User: The target is 4-hydroxyphenylpyruvate dioxygenase from Pseudomonadota: MQRSQPAAQSASSTQAAQGETAHGETTPVAPGLDYRAIDHIALAVVDLEAAVQLFTHVLGFRLMARRHIQGRKTGMRSAELESGGGLKFVLCQGTEPESQVSRLVSEFGPGVAHIALEVDDVAQTVDELRRRGMGFDTSVIEGPGLTQSFTSRDRNTGLSFEIIKRNGEHGFVDDNIQSLFDQLEKSDAY
The starting minibinder is: QRPPASRVRFTVKFPSNSTREEIMDAFQRALESAKDEPEVDINIDFDDDDDDDDDDFFDLLFWLLL

Structure prediction before any mutation:
């Protein structure tokens, strides 16, 4: 059973917002929901090194970076993987049982932690998704290299979505950020 | 003849009254600074005082890497 008779006459010269037009059939994408790409997929895994071996040895990804992020009580290790065609995965393992990644794996099993969706305007996308009932765990976070926000995790799918736009702009640092940035000078890499 | 170490380490310290947004933004800047480095350790540290911190917030910071 396919549908009622919407398109009697139609759609005739009312334009679609900006979408493609397939005569009277396709609904235009709502503003702020035109996702340009999947920027990356983050996986929460049980054993990071085994997962890296799978991705590099079997699936043919390149290992681009490893990170260890340590907070006061918990942390994680991650590995960034990229295919020849530009697909990006980030594999994450918590370093302690209390780590967020470890708790995610314990509750939902290993798998996709979040999918990052690239958009042109993060704030507009977040506003529209909120209007549609999406919860967000973060505000819109603007930094020098990227703007991002994370949806609340859906218990039925186990997924969170990251709404992201990578900025190529010249760094402009306001006063609050400048005071925190000055604390980075203790790294030996500079 | 081999390089001594290819690992880069950042320590990001915060005043005890830093807001979550300031912490997230500083973390994001540290990651951007290290984006081309193949191996990076990032340590998040409040000042030397051993106060109660919001542990749930620090767990969430790790997702901001991505």
């Amino acid at each position: 059973m396919q549908r009622s008779q919407p398109a009697a006459q139609s759609a005739s010269s009312t334009q679609a917002a900006q979408g493609e037009t397939a005569h009277g059939e396709t609904t235009p994408v709502a503003p702020g929901l035109d996702y340009r790409a999947i920027d990356h997929i983050a996986l929460a895994v049980v054993d990071l090194e085994a997962a890296v071996q799978l991705f590099t040895h079997v699936l043919g990804f390149r290992l681009m970076a490893r990170r260890h992020i340590q907070g006061r009580k918990t942390g994680m290790r991650s590995a960034e993987l990229e295919s020849g065609g530009g697909l990006k995965f980030v594999l994450c393992q918590g370093t302690e049982p209390e780590s967020q990644v470890s708790r995610l794996v314990s509750e939902f099993g290993p798998g996709v932690a979040h999918i990052a969706l690239e958009v042109d305007d993060v704030a507009q996308t977040v506003d529209e998704l909120r209007r549609r009932g999406m919860g967000f765990d973060t505000s819109v976070i603007e930094g020098p290299g990227l703007t991002q926000s994370f949806t609340s995790r859906d218990r039925n799918t186990g997924l969170s979505f990251e709404i992201i736009k990578r900025n190529g702009e010249h760094g402009f640092v306001d006063d609050n950020i400048q005071s925190l940035f000055d604390q980075l000078e203790k790294s030996d890499a500079y | 003849q081999r390089p001594p170490a290819s690992r880069v380490r950042f320590t990001v310290k915060f005043p005890s009254n830093s807001t979550r947004e300031e912490i997230m933004d500083a973390f994001q800047r540290a990651l951007e600074s290290a984006k081309d480095e193949p191996e990076v350790d990032i340590n998040i540290d409040f000042d030397d005082d051993d106060d109660d911190d919001d542990d749930d917030f620090f767990d969430l910071l790790f997702w901001l890497l991505l």
What is the site like?

Model: It includes the target's Met64 to Gln70 strand, the basic loop after it, a face of sheet around His40, His114 and Phe150, and a helix near the C-terminus. The starting binder has no reliable pose. All structures and outcomes here are computed predictions, untested by experiment. Each mutant is compared with the reference, the best design so far.

User: How would mutating the binder's Phe58 to His change the interaction?

Model: It likely wouldn't change predicted binding. The smaller, more polar ring in the second helix finds no lasting contact, and the starting design has no settled interface to lose.

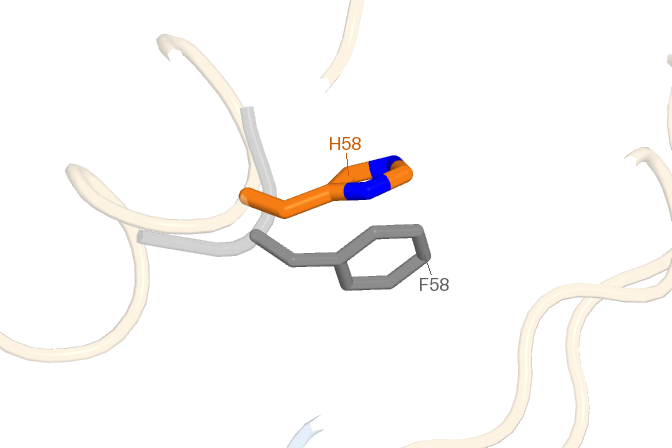
Phe58 to His, with the old side chain gray and the new one orange; target residues, blue in these close-ups, are too distant to appear. Only one of the repeated predictions is pictured each time, with dashes for its possible hydrogen bonds; the text counts only contacts that most of the models share.

User: True or false: the Leu60 to Lys mutant binds less tightly than the reference.

Model: False; predicted binding is roughly equal. With either a hydrophobic or a positive side chain at this second-helix position, the binder's placement stays uncertain.

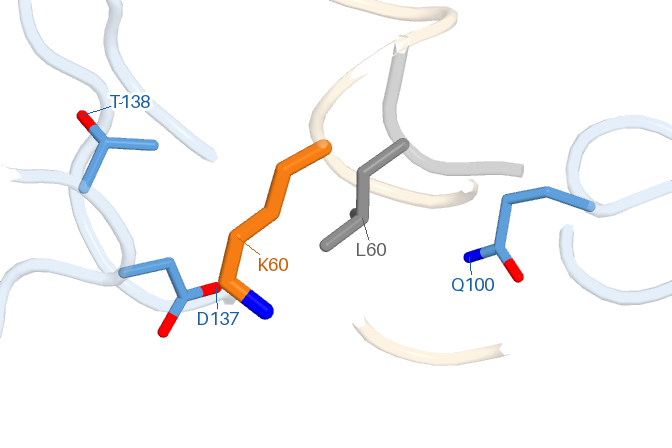
Leu60 to Lys, with the target's Gln100, Asp137 and Thr138.

User: What's the verdict on Pro15 to Leu?

Model: Neutral, with predicted binding unchanged. Replacing proline should loosen this binder loop, but the leucine makes no consistent contact with the target.

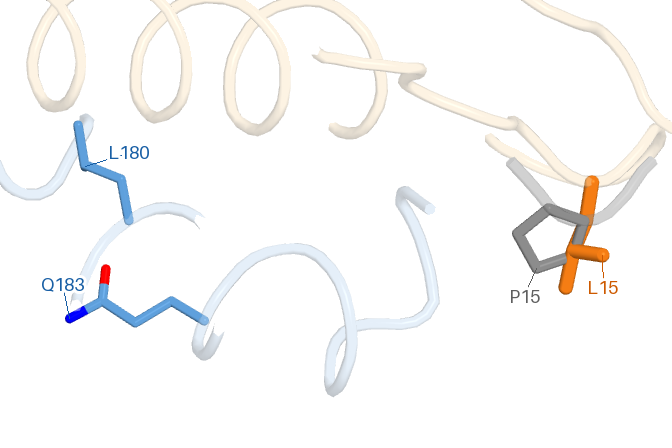
Pro15 to Leu, with the target's Leu180 and Gln183.

User: What would you expect Lys35 to Tyr to do to binding strength?

Model: Probably nothing, by the prediction. Trading a charge for an aromatic ring in this loop still yields no dependable pose. The starting design remains the reference.

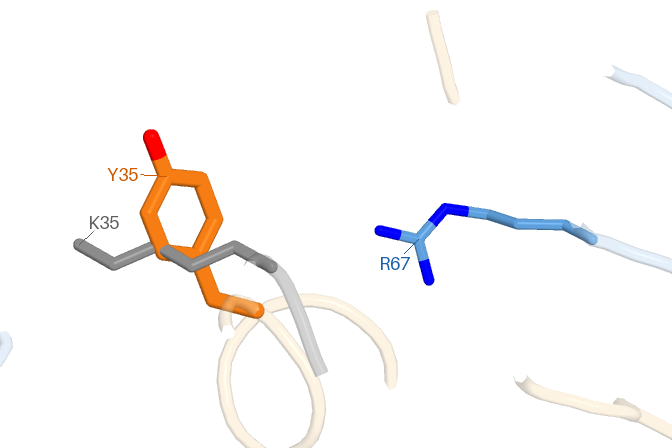
Lys35 to Tyr, with the target's Arg67.

User: Up, down or flat: how does Phe62 to Ile affect binding?

Model: Up, in the prediction. The binder now has a defined pose, with Ile62 in its second helix resting against the target's Met76. A compact, branched side chain may fit beside that methionine better than a broad ring. This mutant becomes the reference.

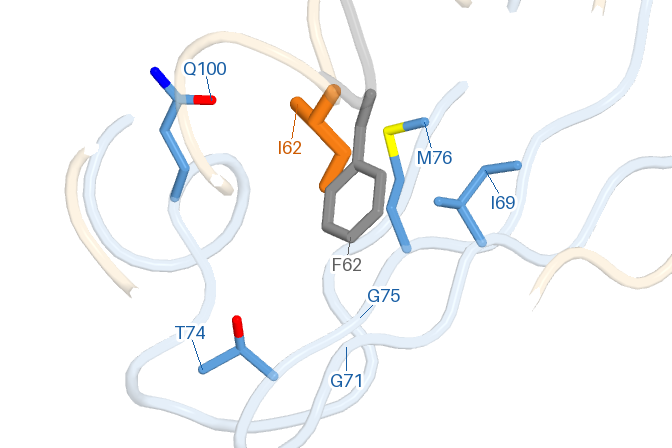
Phe62 to Ile, with target residues including Ile69, Met76 and Gln100.

User: How would Val40 to Asp change the interaction?

Model: It would weaken predicted binding. Val40, in the binder's second strand, forms backbone hydrogen bonds with the backbone of the target's Arg66 and His68, pairing the strands. With aspartate, the pose becomes uncertain again. Valine favors strand geometry and aspartate does not, which may outweigh any attraction to the nearby arginines.

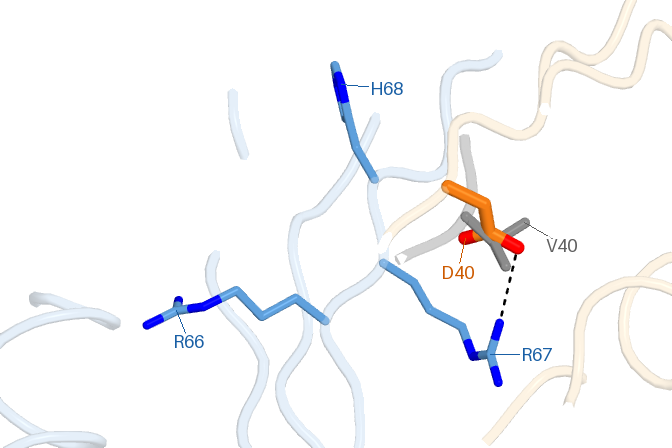
Val40 to Asp, with the target's Arg66, Arg67 and His68.

User: True or false: the Arg9 to Phe mutant binds less tightly than the reference.

Model: False; the two are predicted to bind about equally. Arg9, in the first strand, only grazes the target's Phe181, and phenylalanine finds no stable partner. The pose shifts and the binder's Gln28 loses hydrogen bonds to Gln148 and the Gly143 backbone, apparently at little cost.

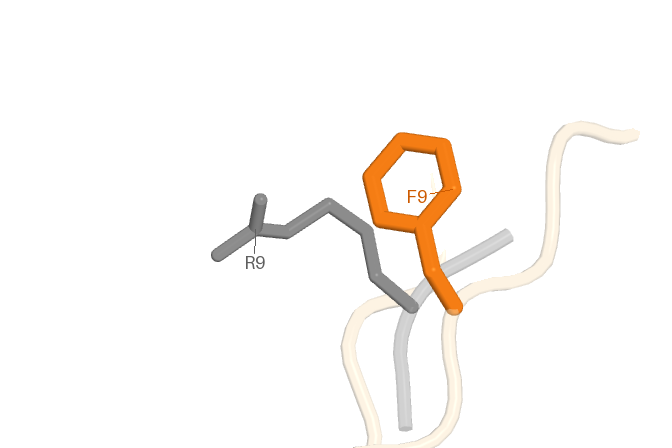
Arg9 to Phe, with the old binder laid onto the new pose and no target residue near enough to draw.

User: What's the verdict on Trp63 to Arg?

Model: Favorable: predicted binding improves. In the second helix, tryptophan lies against the target's Gln100, Phe150 and Arg153 and hydrogen bonds to Gln100. Arginine keeps the Phe150 contact, forms a salt bridge with Asp137, and hydrogen bonds to Ser160 and the Thr151 backbone. Its long stem and charged tip seem to suit this mixed surface, despite the like charge of Arg153 nearby.

Elsewhere, the binder's Leu64 takes over from Met24 against the target's Ile141, and Gln28 trades its hydrogen bonds for contact with Pro144. The reference now carries Ile62 and Arg63.

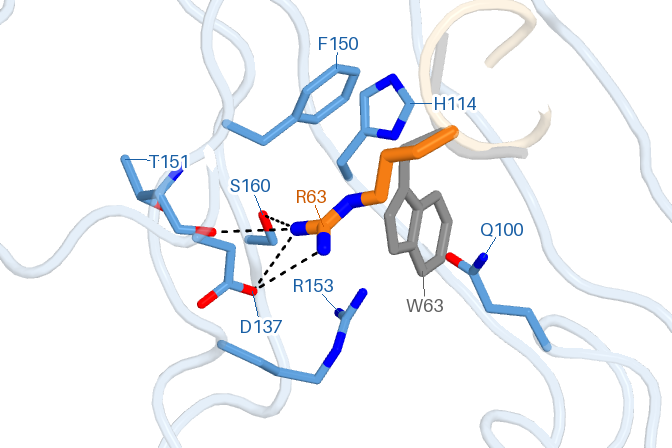
Trp63 to Arg, with target residues including Asp137, Phe150, Thr151, Arg153 and Ser160.

User: What should Phe58 to Tyr do to binding strength?

Model: Probably weaken it, according to the prediction. Phe58 now nestles against the target's Ile69, Gln70, Gly71, Thr74 and Gly75. Tyrosine leaves that niche to touch and hydrogen bond with Arg72, and the binder's Arg63 stops packing against Asp137. The niche may have no room or partner for a hydroxyl.

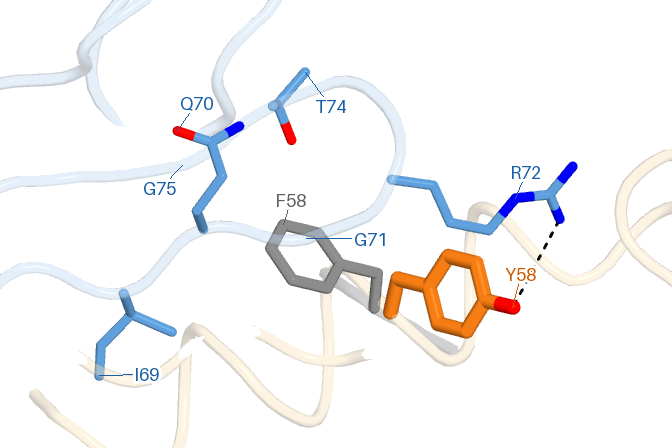
Phe58 to Tyr, with the target's Ile69 to Arg72, Thr74 and Gly75.

User: Up, down or flat for Arg9 to Lys?

Model: Flat, as predicted. In this reference Arg9 leans on the target's Tyr190. Lysine keeps the charge but holds no regular contact, so that interaction seems dispensable.

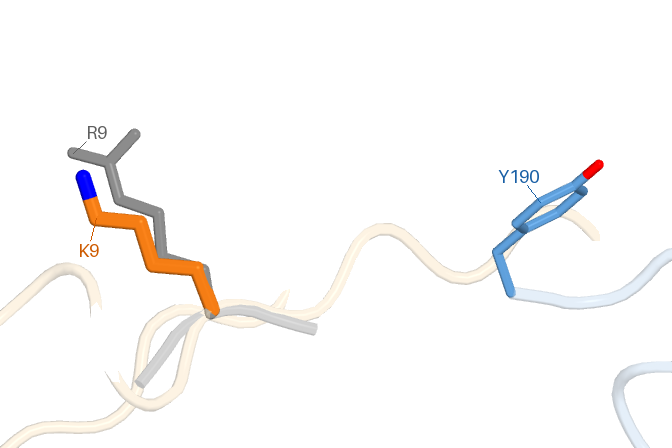
Arg9 to Lys, with the target's Tyr190.

User: How would Leu66 to Ile change the interaction?

Model: It likely wouldn't alter predicted binding. The binder's last residue, Leu66, sits against the target's Met76 and Cys92, and its backbone hydrogen bonds to His40 and His114. Isoleucine merely brushes His40, Val90 and Glu162. The contacts don't explain why this loss is tolerated.

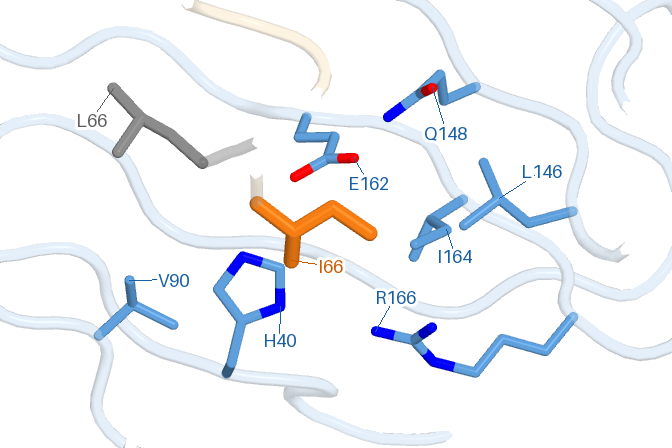
Leu66 to Ile, with target residues including His40, Val90 and Glu162.

User: True or false: the Leu65 to Ala mutant binds less tightly than the reference.

Model: False; it is predicted to bind much more tightly. Leu65, at the end of the second helix, presses on the target's Ile69 and Met76, whereas alanine hardly reaches Ile69. The binder's Glu32 gains contact with Gly145, while Gln28 leaves Pro144 and Leu66 loses its hydrogen bond to His114.

These contacts alone don't account for so large a gain. Leucine may crowd a spot that Ile62 also uses, and alanine, a good helix former, may let the helix settle. Ala65 joins the reference.

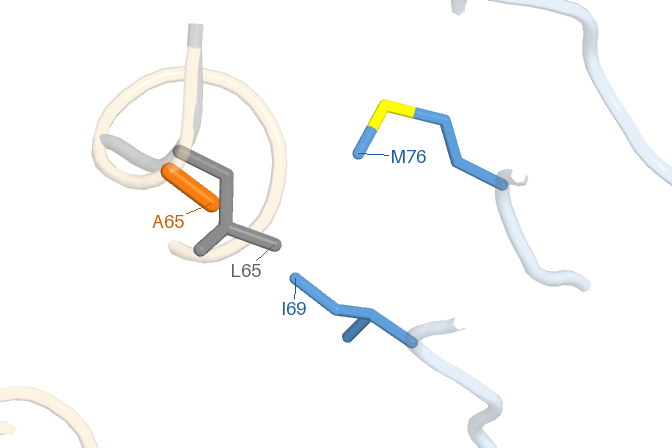
Leu65 to Ala, with the target's Ile69 and Met76.

User: What's the verdict on Phe58 to His in this reference?

Model: Unfavorable, with weaker predicted binding. Histidine gives up phenylalanine's niche between the target's Ile69 and Gly75, only skimming Gly71 and Arg72, and the pose shifts. As with tyrosine, a more polar ring seems a poor match. The same mutation was probably neutral earlier because there was no settled pose to disrupt.

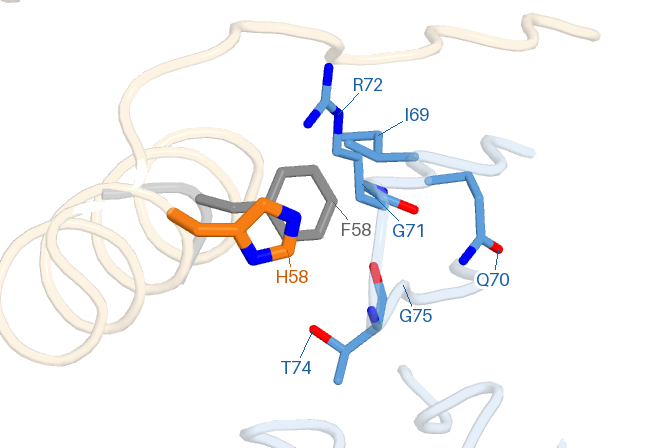
Phe58 to His, with the target's Ile69 to Arg72, Thr74 and Gly75.

User: What would you expect from Asp41 to Thr?

Model: Probably no change in predicted binding. In the second strand, threonine lies against the target's His68, which aspartate scarcely touches. Meanwhile the binder's Ala30 and Glu32 lose contact with Phe181 and Gly145, and its Asp55 loses a salt bridge to Lys73. Gain and losses may cancel.

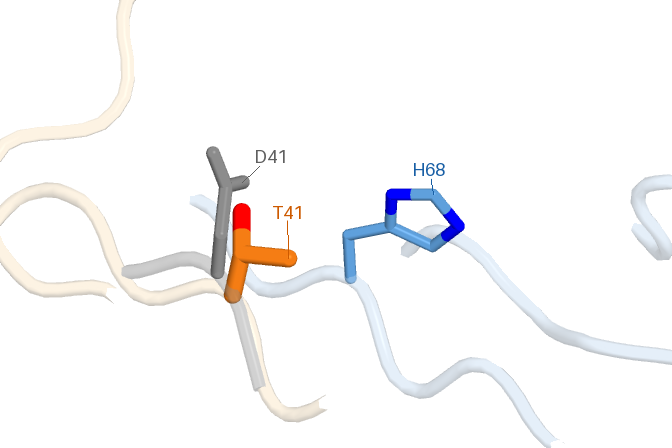
Asp41 to Thr, with the target's His68.

User: Up, down or flat for Thr11 to Ile?

Model: Flat, in the prediction. Thr11, in the first strand, is only just within reach of the target's Leu184 and Glu185. Isoleucine makes no persistent contact, so its added hydrophobic surface seems to go unused.

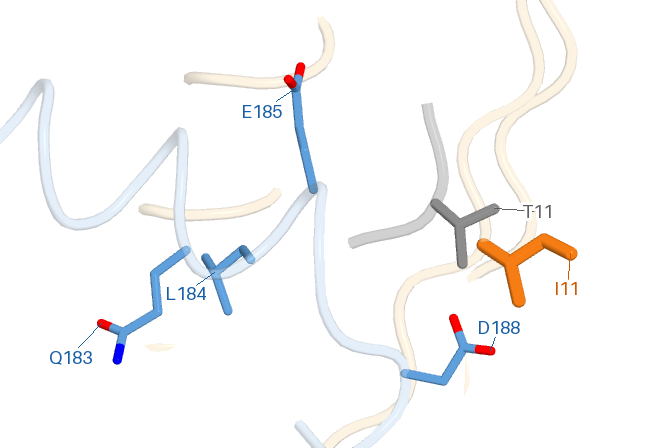
Thr11 to Ile, with the target's Gln183, Leu184, Glu185 and Asp188.

User: How would Ala34 to Thr change the interaction?

Model: It likely wouldn't change predicted binding. Either residue, at the end of the first helix, makes only glancing contact with the target's Arg67. The Ala30 contact with Phe181 and the Glu32 contact with Gly145 disappear again, suggesting that neither is essential.

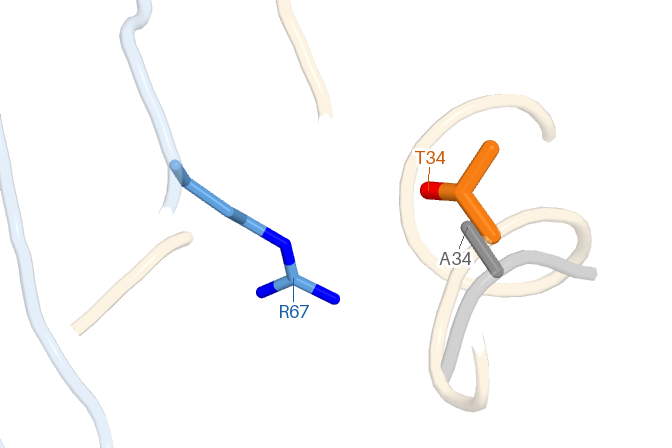
Ala34 to Thr, with the target's Arg67.

User: True or false: with Ala65 present, the Leu66 to Ile mutant binds less tightly than the reference.

Model: False; predicted binding is about the same. Isoleucine now keeps leucine's contacts with the target's Met76 and Cys92 and its backbone hydrogen bond to His40. It also touches Val90 and His114, and its backbone bonds to the latter. Extra contacts evidently need not bring a gain, and Leu66 stays.

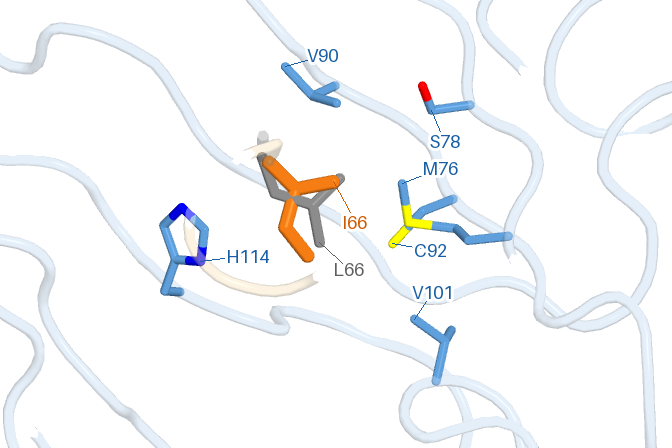
Leu66 to Ile, with target residues including Met76, Val90, Cys92 and His114.

User: What's the verdict on Leu64 to Gln?

Model: Unfavorable: predicted binding weakens. Leu64, in the second helix, rests on the target's Ile141 and Gln148, with a backbone hydrogen bond to Gln148. Glutamine keeps only the packing against Gln148. The binder's Ala26 gains contact with Leu180, and Gln28 bonds to the backbone of Gly143 and Leu146, but these apparently cannot replace hydrophobic cover for Ile141.

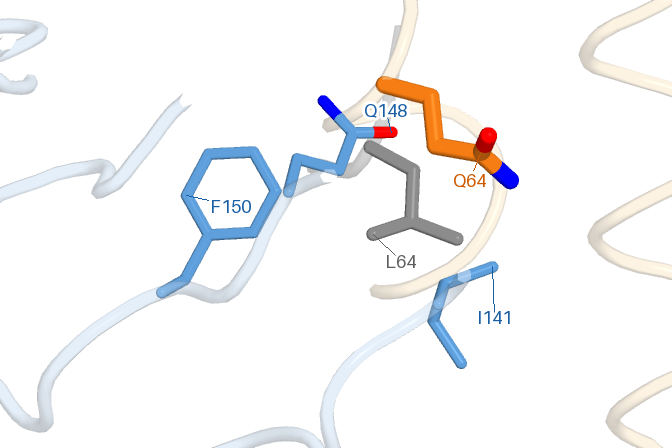
Leu64 to Gln, with the target's Ile141, Gln148 and Phe150.

User: Which design is best overall?

Model: The one carrying Phe62 to Ile, Trp63 to Arg and Leu65 to Ala. It has a confidently modelled interface and is predicted to bind far better than the start.

Its sequence is: QRPPASRVRFTVKFPSNSTREEIMDAFQRALESAKDEPEVDINIDFDDDDDDDDDDFFDLLIRLAL

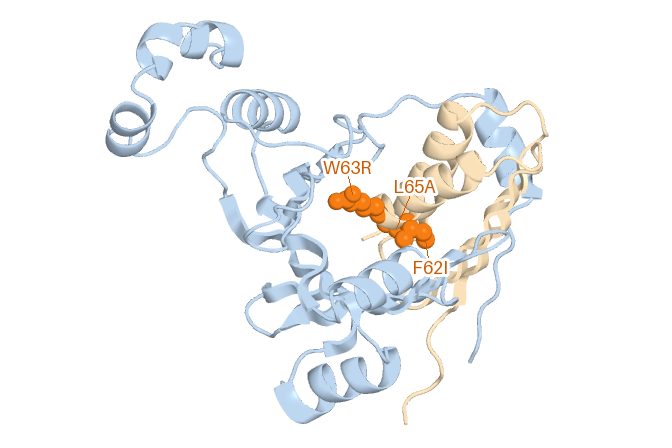
The final complex, with the target pale blue, the binder pale orange and the side chains that differ from the start as orange spheres.

User: What does this target want from a binder?

Model: The predictions favor a second helix with closely fitted side chains: phenylalanine at 58 against the target's Ile69 to Gly75 stretch, isoleucine at 62 against Ile69 and Met76, and leucine at 64 against Ile141. They favor arginine at 63 to reach Asp137, and a small residue at 65. Position 66 accepts leucine or isoleucine.

Alongside, the binder's Val40, Ile42 and Ile44 pair through their backbones with the target's Arg66, His68 and Gln70, and position 40 appears to need a good strand former. The model also shows the binder's Asp45, Asp47, Asp55 and Asp59 forming salt bridges with the target's Arg72, Lys73 and Arg103, and its Val12, Phe14 and first helix covering Leu180, Phe181 and Leu184, though no mutant isolates their worth.

The predictions argue against polar rings at 58, aspartate at 40, glutamine at 64 and leucine's bulk at 65. The mutations tried at 9, 11, 34 and 41 make little difference.